A tyrosine on a strand of the target, a DUF2958 domain-containing protein from Campylobacterota, lies at the heart of this site, with the heavy-chain loops of an antibody Fv gathered around it.

Target: MSKLIPQTLRSNIPDLCETEGSTNPLCHVKLFTPDSNWTWFIIEFSKADAKTCYGYVQGMDSELGYFTLEELESIHGPLGLAIERDISFTPTPLAQIKKDEHESR

Starting design: VH: EVQLVQSGAEVKKPGESLKISCKGSGYISRDSFFGWVRQMPGKGLEWMGDILPFSSVTYYSEKFKVQVTISADKSISTAYLQWSSLKASDTAMYYCARIEDRRKRMYSYWGQGTLVTVSS VL: DIVMTQTPLSLSVTPGQPASISCRSSQSLLANDGKNVLHWYLQKPGQSPQLLIYEASNRYEGVPDRFSGSGSGTDFTLKISRVEAEDVGVYYCMQSRGLLRTFGQGTKVEIK

This is the structural model for those sequences.
């Protein structure tokens, strides 16, 4: 069972494809590499397999796409640190995430 | 250019198993669902289900979810449709189709179809 | 499940005359971005389906401009301004709002 998305948060995250057509969906969960500069914002989480996510990924480039919790659990940064959840993050519209990203550059 | 190539026609008897395939070629996004669509002789199109090969997450039409298994092998960009025990009523043309990316939410590419004939 | 109902189920048209096909959904197909997630396909005799119109009103690349789509919410229309012999086949609407997809019954278009 993945600790990256607590059970208490899972029911509030839209199922896969539920935000199709939205231009500004909410990002519900922020995951990040503590020893590098990668960030995953979860917009949708599949109730069918409890693994597949759709979200916004910030790394070398920033893009929307699918990823899995299994994939993220296998990732370790340059200092061997695992991906963590930002516990201070509250649901934030995607447009605000993109605006904050642009202004911090 | 994206193409979907399906496995060849099948002639089967009731009770036999069958697995047919749909292979994508050309550039294929990891965010692209494959769908399976049935067309019984002389009838309309029926959506059976979709699969995202990247994660194998699968969504079924209620009508088909206990009748077939949809699976995929992402390493060869191939989706599968499988029956454990065929019935004569499974005689139909089966199309695979593909969503280019989720923002468009439509099947842009279609396979040539696989005719499955189930008779004694 | 969202039920899609097409009318008419069969249409016989004199060459060069217009044709109109209606599609109605049991639930609104209007997504949060203001787009209607309703698509039109043509299946010519002996062929696989091909996309004509996506998101209610957008022609797919290579589709002649005599095809047009309109409608919003639950009521949609496909129009062919001048039917040609190559337009013969069965026309389907399909909704893909959300996780499950549904086709209409199809409208067979013939030349008389």
């Amino acid at each position: 069972m993945s600790k990256l998305i607590p059970q208490t948060l899972r029911s509030n995250i839209p199922d896969l494809c539920e935000t199709e057509g939205s231009t500004n969906p909410l990002c519900h969960v922020k995951l990040f590499t503590p020893d590098s500069n990668w960030t995953w914002f979860i917009i949708e989480f599949s109730k069918a397999d409890a693994k597949t996510c759709y979200g916004y990924v910030q790394g070398m480039d920033s893009e929307l796409g699918y990823f899995t919790l299994e994939e993220l659990e296998s990732i370790h940064g340059p200092l061997g640190l695992a991906i963590e959840r930002d516990i201070s993050f509250t649901p934030t519209p995607l447009a605000q995430i993109k605006k904050d990203e642009h202004e911090s550059r | 250019e994206v193409q979907l190539v399906q496995s060849g026609a099948e002639v089967k008897k009731p009770g036999e198993s069958l697995k047919i395939s749909c292979k994508g070629s050309g550039y294929i996004s990891r965010d692209s669902f494959f769908g399976w669509v049935r067309q019984m002789p002389g009838k309309g199109l029926e959506w059976m289900g979709d699969i995202l090969p990247f994660s194998s997450v699968t969504y079924y039409s209620e009508k088909f979810k206990v009748q077939v298994t949809i699976s995929a092998d992402k390493s060869i960009s191939t989706a599968y449709l499988q029956w454990s025990s065929l019935k004569a009523s499974d005689t139909a043309m089966y199309y695979c189709a593909r969503i280019e990316d989720r923002r468009k939410r439509m099947y842009s590419y279609w396979g040539q179809g696989t005719l499955v004939t189930v008779s004694s | 499940d969202i039920v899609m109902t097409q009318t008419p189920l069969s249409l016989s048209v004199t060459p060069g005359q217009p044709a109109s096909i209606s599609c109605r959904s049991s639930q609104s197909l209007l997504a949060n971005d203001g787009k209607n997630v309703l698509h039109w396909y043509l299946q010519k005799p002996g062929q696989s389906p091909q996309l004509l119109i996506y998101e209610a009103s957008n022609r797919y690349e290579g589709v002649p401009d005599r095809f047009s789509g309109s409608g919003s919410g639950t009521d949609f229309t496909l129009k062919i301004s001048r039917v040609e012999a190559e337009d013969v086949g069965v026309y389907y609407c399909m909704q893909s709002r959300g996780l499950l997809r549904t086709f209409g019954q199809g409208t067979k278009v013939e030349i008389k």

Nothing here is measured: the structures are predictions, and each substitution's effect is deduced from how a model rates the interface. Binder residues carry H: or L: for the heavy or light chain, target residues have no prefix, and numbering is sequential along each chain.

That tyrosine, Tyr66, is flanked by strand residues including Glu44, Thr52 and Tyr54. The light chain faces a loop running from Asp15 to Thr23. Each design is built on and compared with the baseline, the best design so far.

## Design 1

What does H:R102W do in CDR-H3?

The design ranks lower. Tryptophan keeps the arginine's contacts with Tyr54 and Tyr66 but cannot form its salt bridge to Glu44. Neighbouring H:Arg103 takes over that bridge and meets Glu20 and Tyr54, apparently without making up the loss.

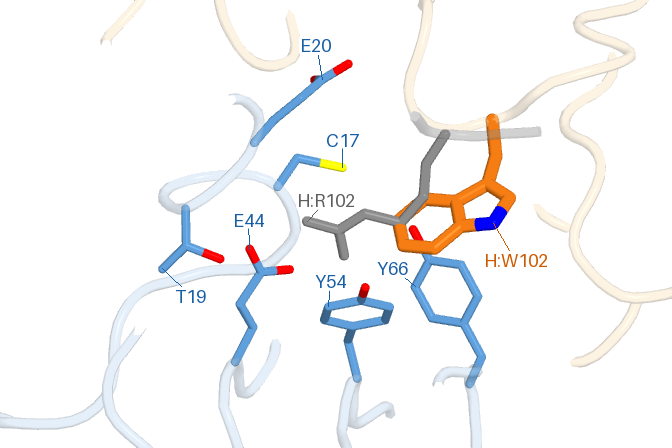
H:R102W, with the old side chain gray, the new one orange, and target residues including Glu44, Tyr54 and Tyr66 blue. These views use one predicted model apiece and draw its polar contacts as dashes; the discussion ignores those that don't recur across predictions.

## Design 2

How does H:T58D + H:R102W fare?

It comes out far behind in the prediction, with no reliable placement on the target. H:Thr58 in CDR-H2 only grazes Ala48. Since H:R102W alone costs less, the aspartate seems to add harm, though that faint contact does not explain why.

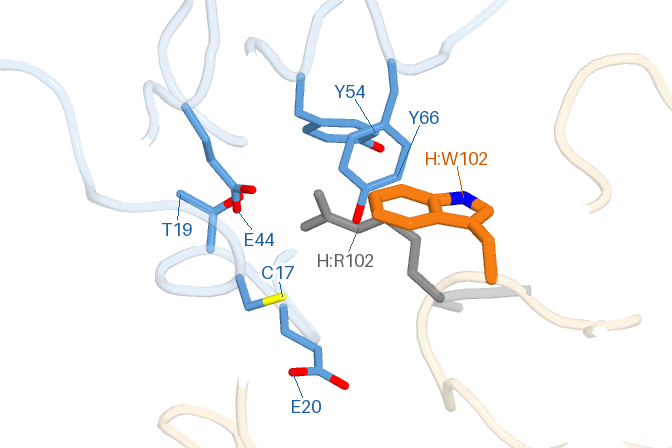
H:R102W with Glu44, Tyr54 and Tyr66.

## Design 3

Does L:N32R in CDR-L1 make a difference?

The ranking is essentially unchanged. Asparagine brushes Gly21 and Ser22, whereas arginine rests against Ser22 and hydrogen-bonds to the Glu18 backbone. Ordering a long, flexible side chain may cost as much as the bond returns.

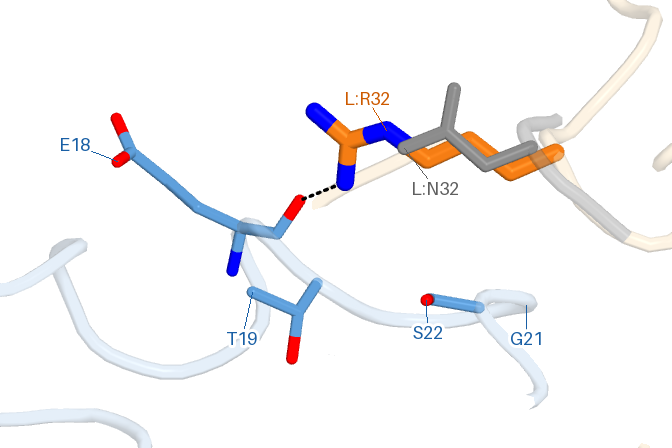
L:N32R beside Glu18, Gly21 and Ser22.

## Design 4

What follows from L:G98Y in CDR-L3?

The predicted effect is neutral. Glycine skims Glu20, and the much larger tyrosine finds no lasting partner. Elsewhere, H:Tyr59 gains a hydrogen bond to Asp15, to no evident benefit.

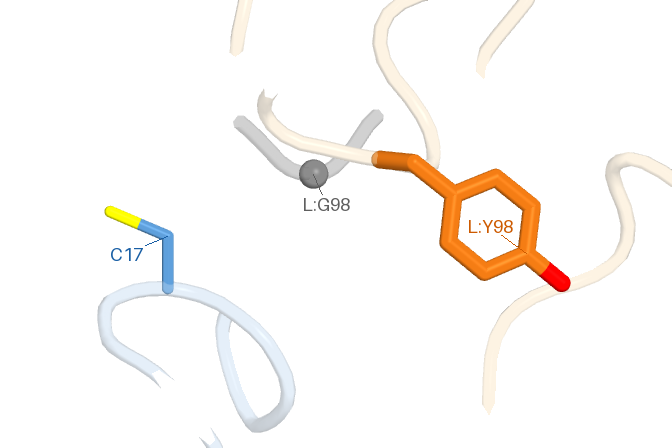
L:G98Y with Cys17.

## Design 5

Where does H:V57H + H:R102W rank?

It ranks far lower, and the model cannot settle on a complex. H:Val57 in CDR-H2 fits against Asp49 and Thr52. The drop exceeds that of H:R102W alone, suggesting that a polar ring suits this spot poorly.

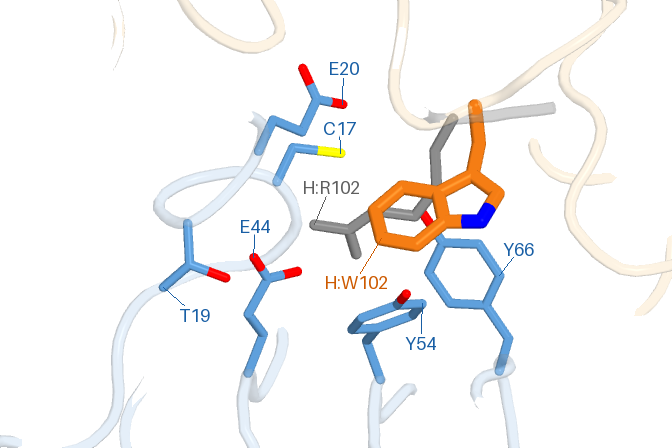
H:R102W near Glu44 and Tyr66, with the variant laid onto the baseline's pose.

## Design 6

What happens with H:F33W in CDR-H1?

It comes out ahead in the prediction and becomes the baseline. Phenylalanine simply leans on Tyr66. Tryptophan keeps that contact, reaches Leu16 and hydrogen-bonds to Tyr66, while H:Tyr59 gains a bond to Asp15. A broader ring bearing an NH donor plausibly explains the advantage.

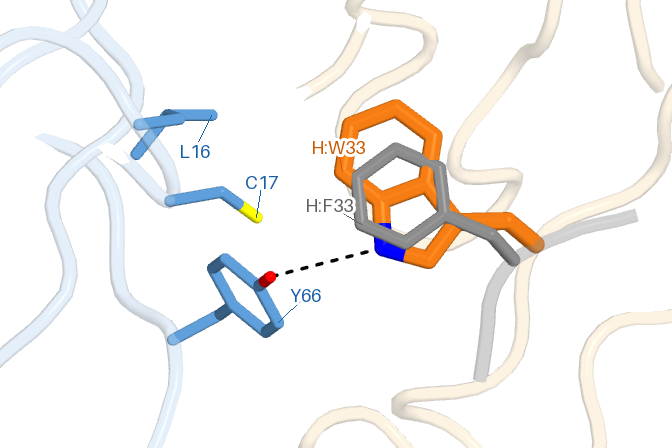
H:F33W with Leu16, Cys17 and Tyr66.

## Design 7

How does H:R30M, in the same loop, compare?

It is predicted to be tolerated, without a gain. H:Arg30 bonds to Glu71 and the Tyr66 backbone in the starting design, but only brushes Tyr66 in this baseline, so there may be little to lose. Methionine makes no stable contact, and H:Trp33 loses its packing against Tyr66.

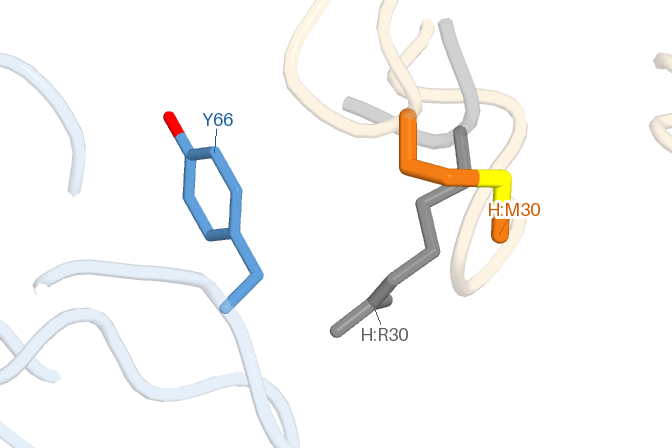
H:R30M near Tyr66.

## Design 8

What comes of H:D31N + L:N32D + L:D33N, in CDR-H1 and CDR-L1?

The design ranks level with the baseline. H:Asn31 stays against Tyr66 and adds a bond to its backbone, L:Asp32 remains peripheral, and H:Val57 picks up Leu16. L:Asn33 retains the hydrogen bond to Gly21, which joins backbone to backbone and so need not depend on side-chain charge.

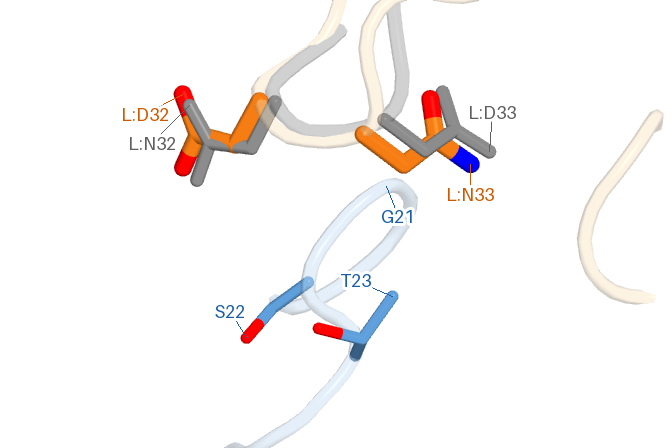
L:N32D + L:D33N beside Gly21, Ser22 and Thr23.

## Design 9

What is the effect of H:W33F + H:S55A?

The pair is predicted to be severely damaging, leaving no dependable pose. Phenylalanine cannot make tryptophan's hydrogen bond to Tyr66, and alanine lacks the hydroxyl that H:Ser55 in CDR-H2 offers Thr52. The fall looks larger than undoing Design 6 would explain, so the serine probably matters too.

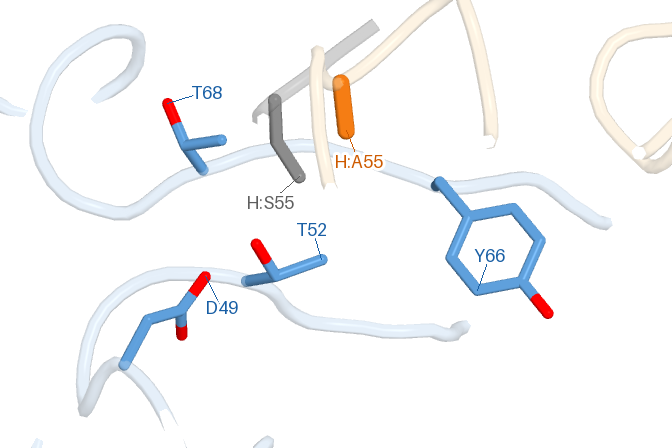
H:S55A with Asp49, Thr52 and Thr68.

## Design 10

How does the prediction respond to H:R102Q + L:D33L?

The design falls far behind. H:Arg102 engages Glu44, Tyr54 and Tyr66, whereas the shorter, neutral glutamine holds nothing steadily. L:Leu33 lies against Ser22 and Thr23, and the backbone bond to Gly21 disappears. Either loss could be responsible.

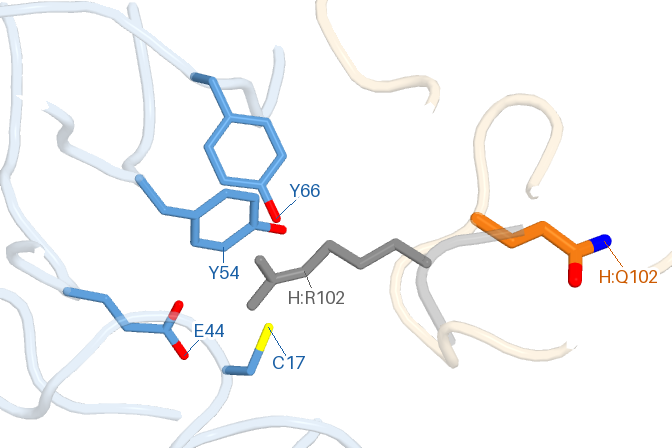
H:R102Q with Glu44, Tyr54 and Tyr66.

## Design 11

What does L:A31L + L:L99K do in CDR-L1 and CDR-L3?

The predicted effect is positive, and both substitutions join the baseline. Where alanine hardly reaches Gly21, L:Leu31 covers Glu20 and Gly21. L:Lys99 keeps the old leucine's contact with Cys17 and trades Leu16 for a salt bridge to Asp15, a sensible match for an acidic loop.

The heavy chain adjusts too: H:Arg102 gains a salt bridge to Glu63, H:Asp31 bonds to the Tyr66 backbone, H:Val57 replaces H:Trp33 against Leu16, and H:Tyr59 loses its bonds to Asp15 and Ser46. Neither substitution can be credited alone.

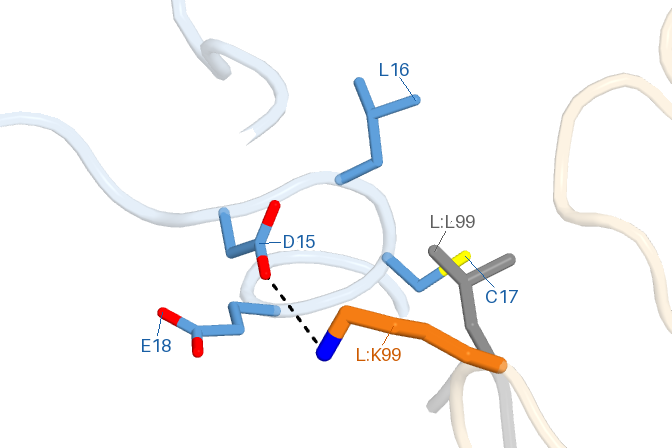
L:L99K beside Asp15, Leu16 and Cys17.

## Design 12

Where does H:V57Q + L:S96K stand?

It ranks much lower, although L:Lys96 in CDR-L3 turns a faint contact with Glu20 into a salt bridge. H:Gln57 bonds to Ser46 but abandons Asp49 and Thr52, and H:Arg102 loses its links to Glu63, Leu64 and Tyr66. The new polar contacts apparently do not repay those displaced.

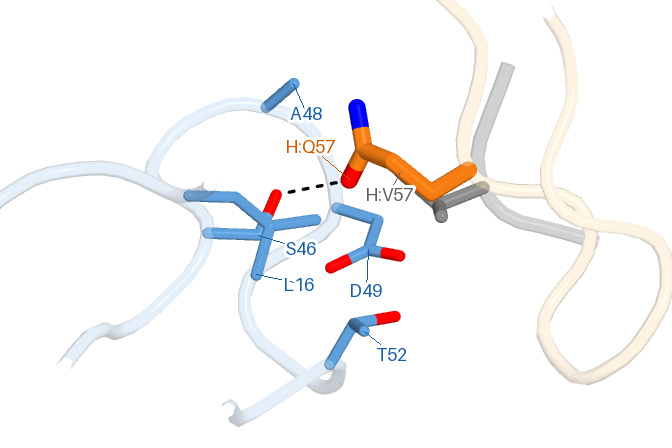
H:V57Q with Ser46, Asp49 and Thr52.

## Design 13

What about H:V57Y alone?

Its predicted effect is strongly negative. Tyrosine keeps Leu16 but meets Ser46 in place of Asp49 and Thr52. H:Arg102 again gives up its bonds to Glu63, Leu64 and Tyr66, pairing with Glu44 instead. The ring may be too bulky for the valine's niche.

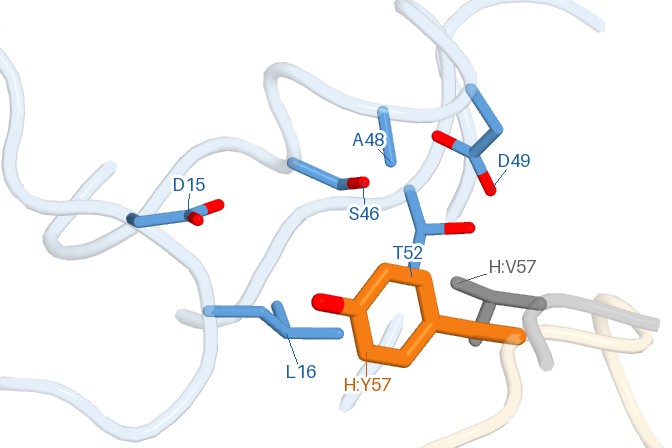
H:V57Y with Leu16, Ser46, Asp49 and Thr52.

## Design 14

How does H:Y59S + L:L31H turn out?

It trails the baseline by a wide predicted margin. Serine loses the light contacts that H:Tyr59 in CDR-H2 makes with Asp15, Leu16, Ser46 and Ala48. L:His31 bonds to the Glu18 and Glu20 backbones but leaves Gly21, and H:Arg102 switches to Glu44. The substitutions' shares cannot be separated.

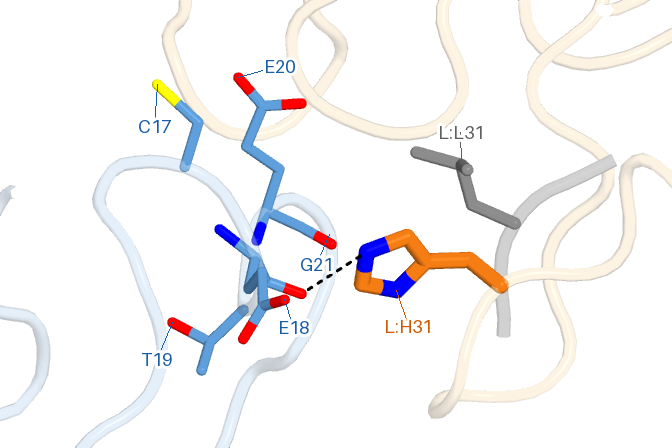
L:L31H beside Glu18, Glu20 and Gly21.

## Design 15

What does L:L31M do by itself?

It is predicted to be highly damaging. Methionine keeps Gly21 but loses Glu20, which H:Arg105 now touches, and H:Arg102 makes the same switch to Glu44. Both side chains are hydrophobic, so leucine's branched shape seems to be what counts.

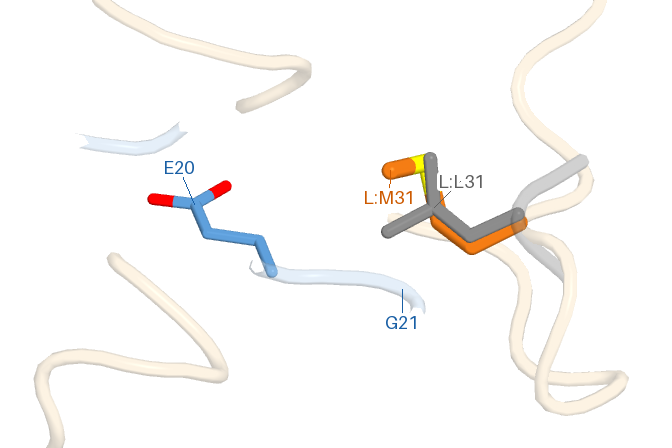
L:L31M with Glu20 and Gly21.

## Design 16

How does H:S55A + H:V57I + L:G98A compare?

The design ranks far lower. H:Ala55 still touches Thr52 but loses the hydrogen bonds to it and Lys51. H:Ile57 retains only Leu16, L:Ala98 loses glycine's backbone bond to Glu20, and H:Arg102 shifts to Glu44. Each substitution is chemically modest, yet any could contribute.

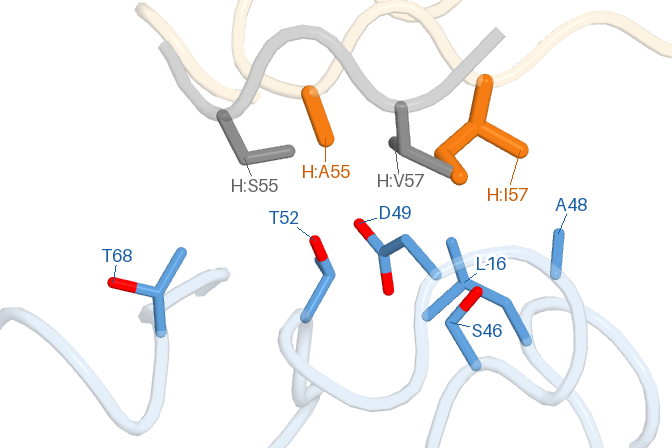
H:S55A + H:V57I with Leu16, Asp49 and Thr52.

## Design 17

What results from H:F54L + L:L99K's alternative, namely H:F54L + L:K99T?

The prediction hardly moves. In CDR-H2, H:Leu54 meets Tyr66 instead of Phe67 and Thr68. L:Thr99 keeps Cys17 without the Asp15 salt bridge, and H:Trp33 loses its bond to Tyr66. Either these bonds are dispensable here or the leucine offsets their loss.

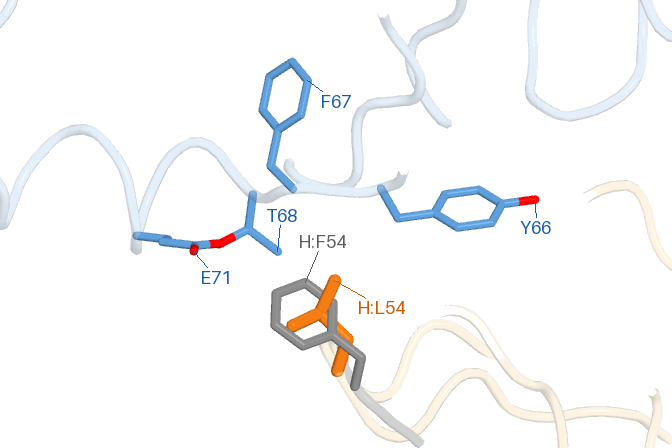
H:F54L beside Tyr66, Phe67 and Thr68.

## Design 18

Where does H:D31N + H:F54L + H:V57L rank?

It ranks higher and becomes the baseline. H:Asn31 keeps the bond to the Tyr66 backbone and adds contact with Gly65. H:Leu54 spans Tyr66 as well as Phe67 and Thr68, while H:Leu57 releases Leu16 but holds Asp49 and Thr52. Elsewhere, H:Arg105 loses a bond to the Glu20 backbone. Fuller coverage of the strand may explain the gain, though no substitution is isolated.

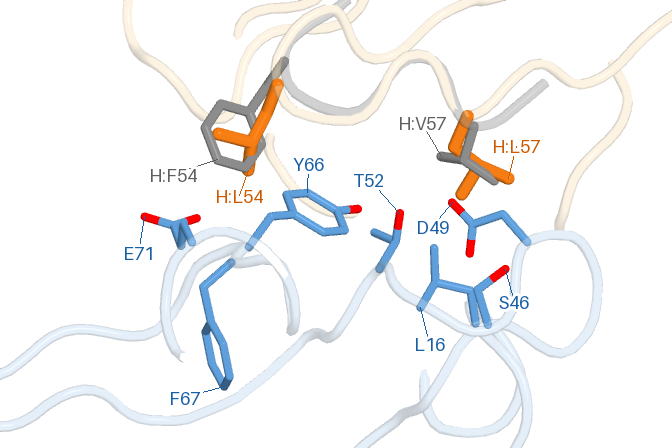
H:F54L + H:V57L with Asp49, Thr52, Tyr66 and Phe67.

## What the target wants

Design 18 is the best overall, ranking far above the start with a confidently predicted interface. It carries H:D31N + H:F33W + H:F54L + H:V57L + L:A31L + L:L99K.

Final design: VH: EVQLVQSGAEVKKPGESLKISCKGSGYISRNSWFGWVRQMPGKGLEWMGDILPLSSLTYYSEKFKVQVTISADKSISTAYLQWSSLKASDTAMYYCARIEDRRKRMYSYWGQGTLVTVSS VL: DIVMTQTPLSLSVTPGQPASISCRSSQSLLLNDGKNVLHWYLQKPGQSPQLLIYEASNRYEGVPDRFSGSGSGTDFTLKISRVEAEDVGVYYCMQSRGKLRTFGQGTKVEIK

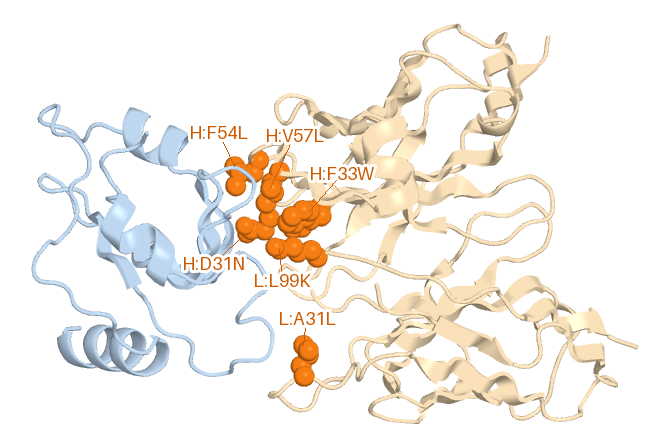
The whole final complex, with the target pale blue, the binder pale orange and side chains that differ from the start as orange spheres.

The predictions favor surrounding Tyr66 with nonpolar surface and hydrogen bonds. H:Trp33 supplies both and is the only gain shown in isolation. H:Leu52 and H:Leu54 add packing, while H:Arg30 and H:Asn31 bond to the strand's backbone, although the arginine appears replaceable.

Near Thr52, they favor the small hydroxyl side chain of H:Ser55 and an aliphatic residue that also reaches Asp49, as H:Val57 and H:Leu57 do. In CDR-H3 they favor keeping arginine: in the final model, H:Arg102 bonds to the Leu64 backbone while H:Arg103 pairs with Glu44. Along the acidic loop, they favor branched L:Leu31 over Glu20 and Gly21, with the backbone bonds of L:Asp33 and L:Gly98 intact. L:Lys99 complements Asp15, but its charge may be optional.

The clearest things to avoid are H:R102W, H:V57Y and L:L31M, each predicted to be damaging alone. Designs containing H:Ala55, H:His57, H:Gln57 or H:Ile57 also rank far lower, though always alongside other substitutions. An extra hydrogen bond or salt bridge does not by itself promise better predicted binding, especially when existing contacts are lost with it.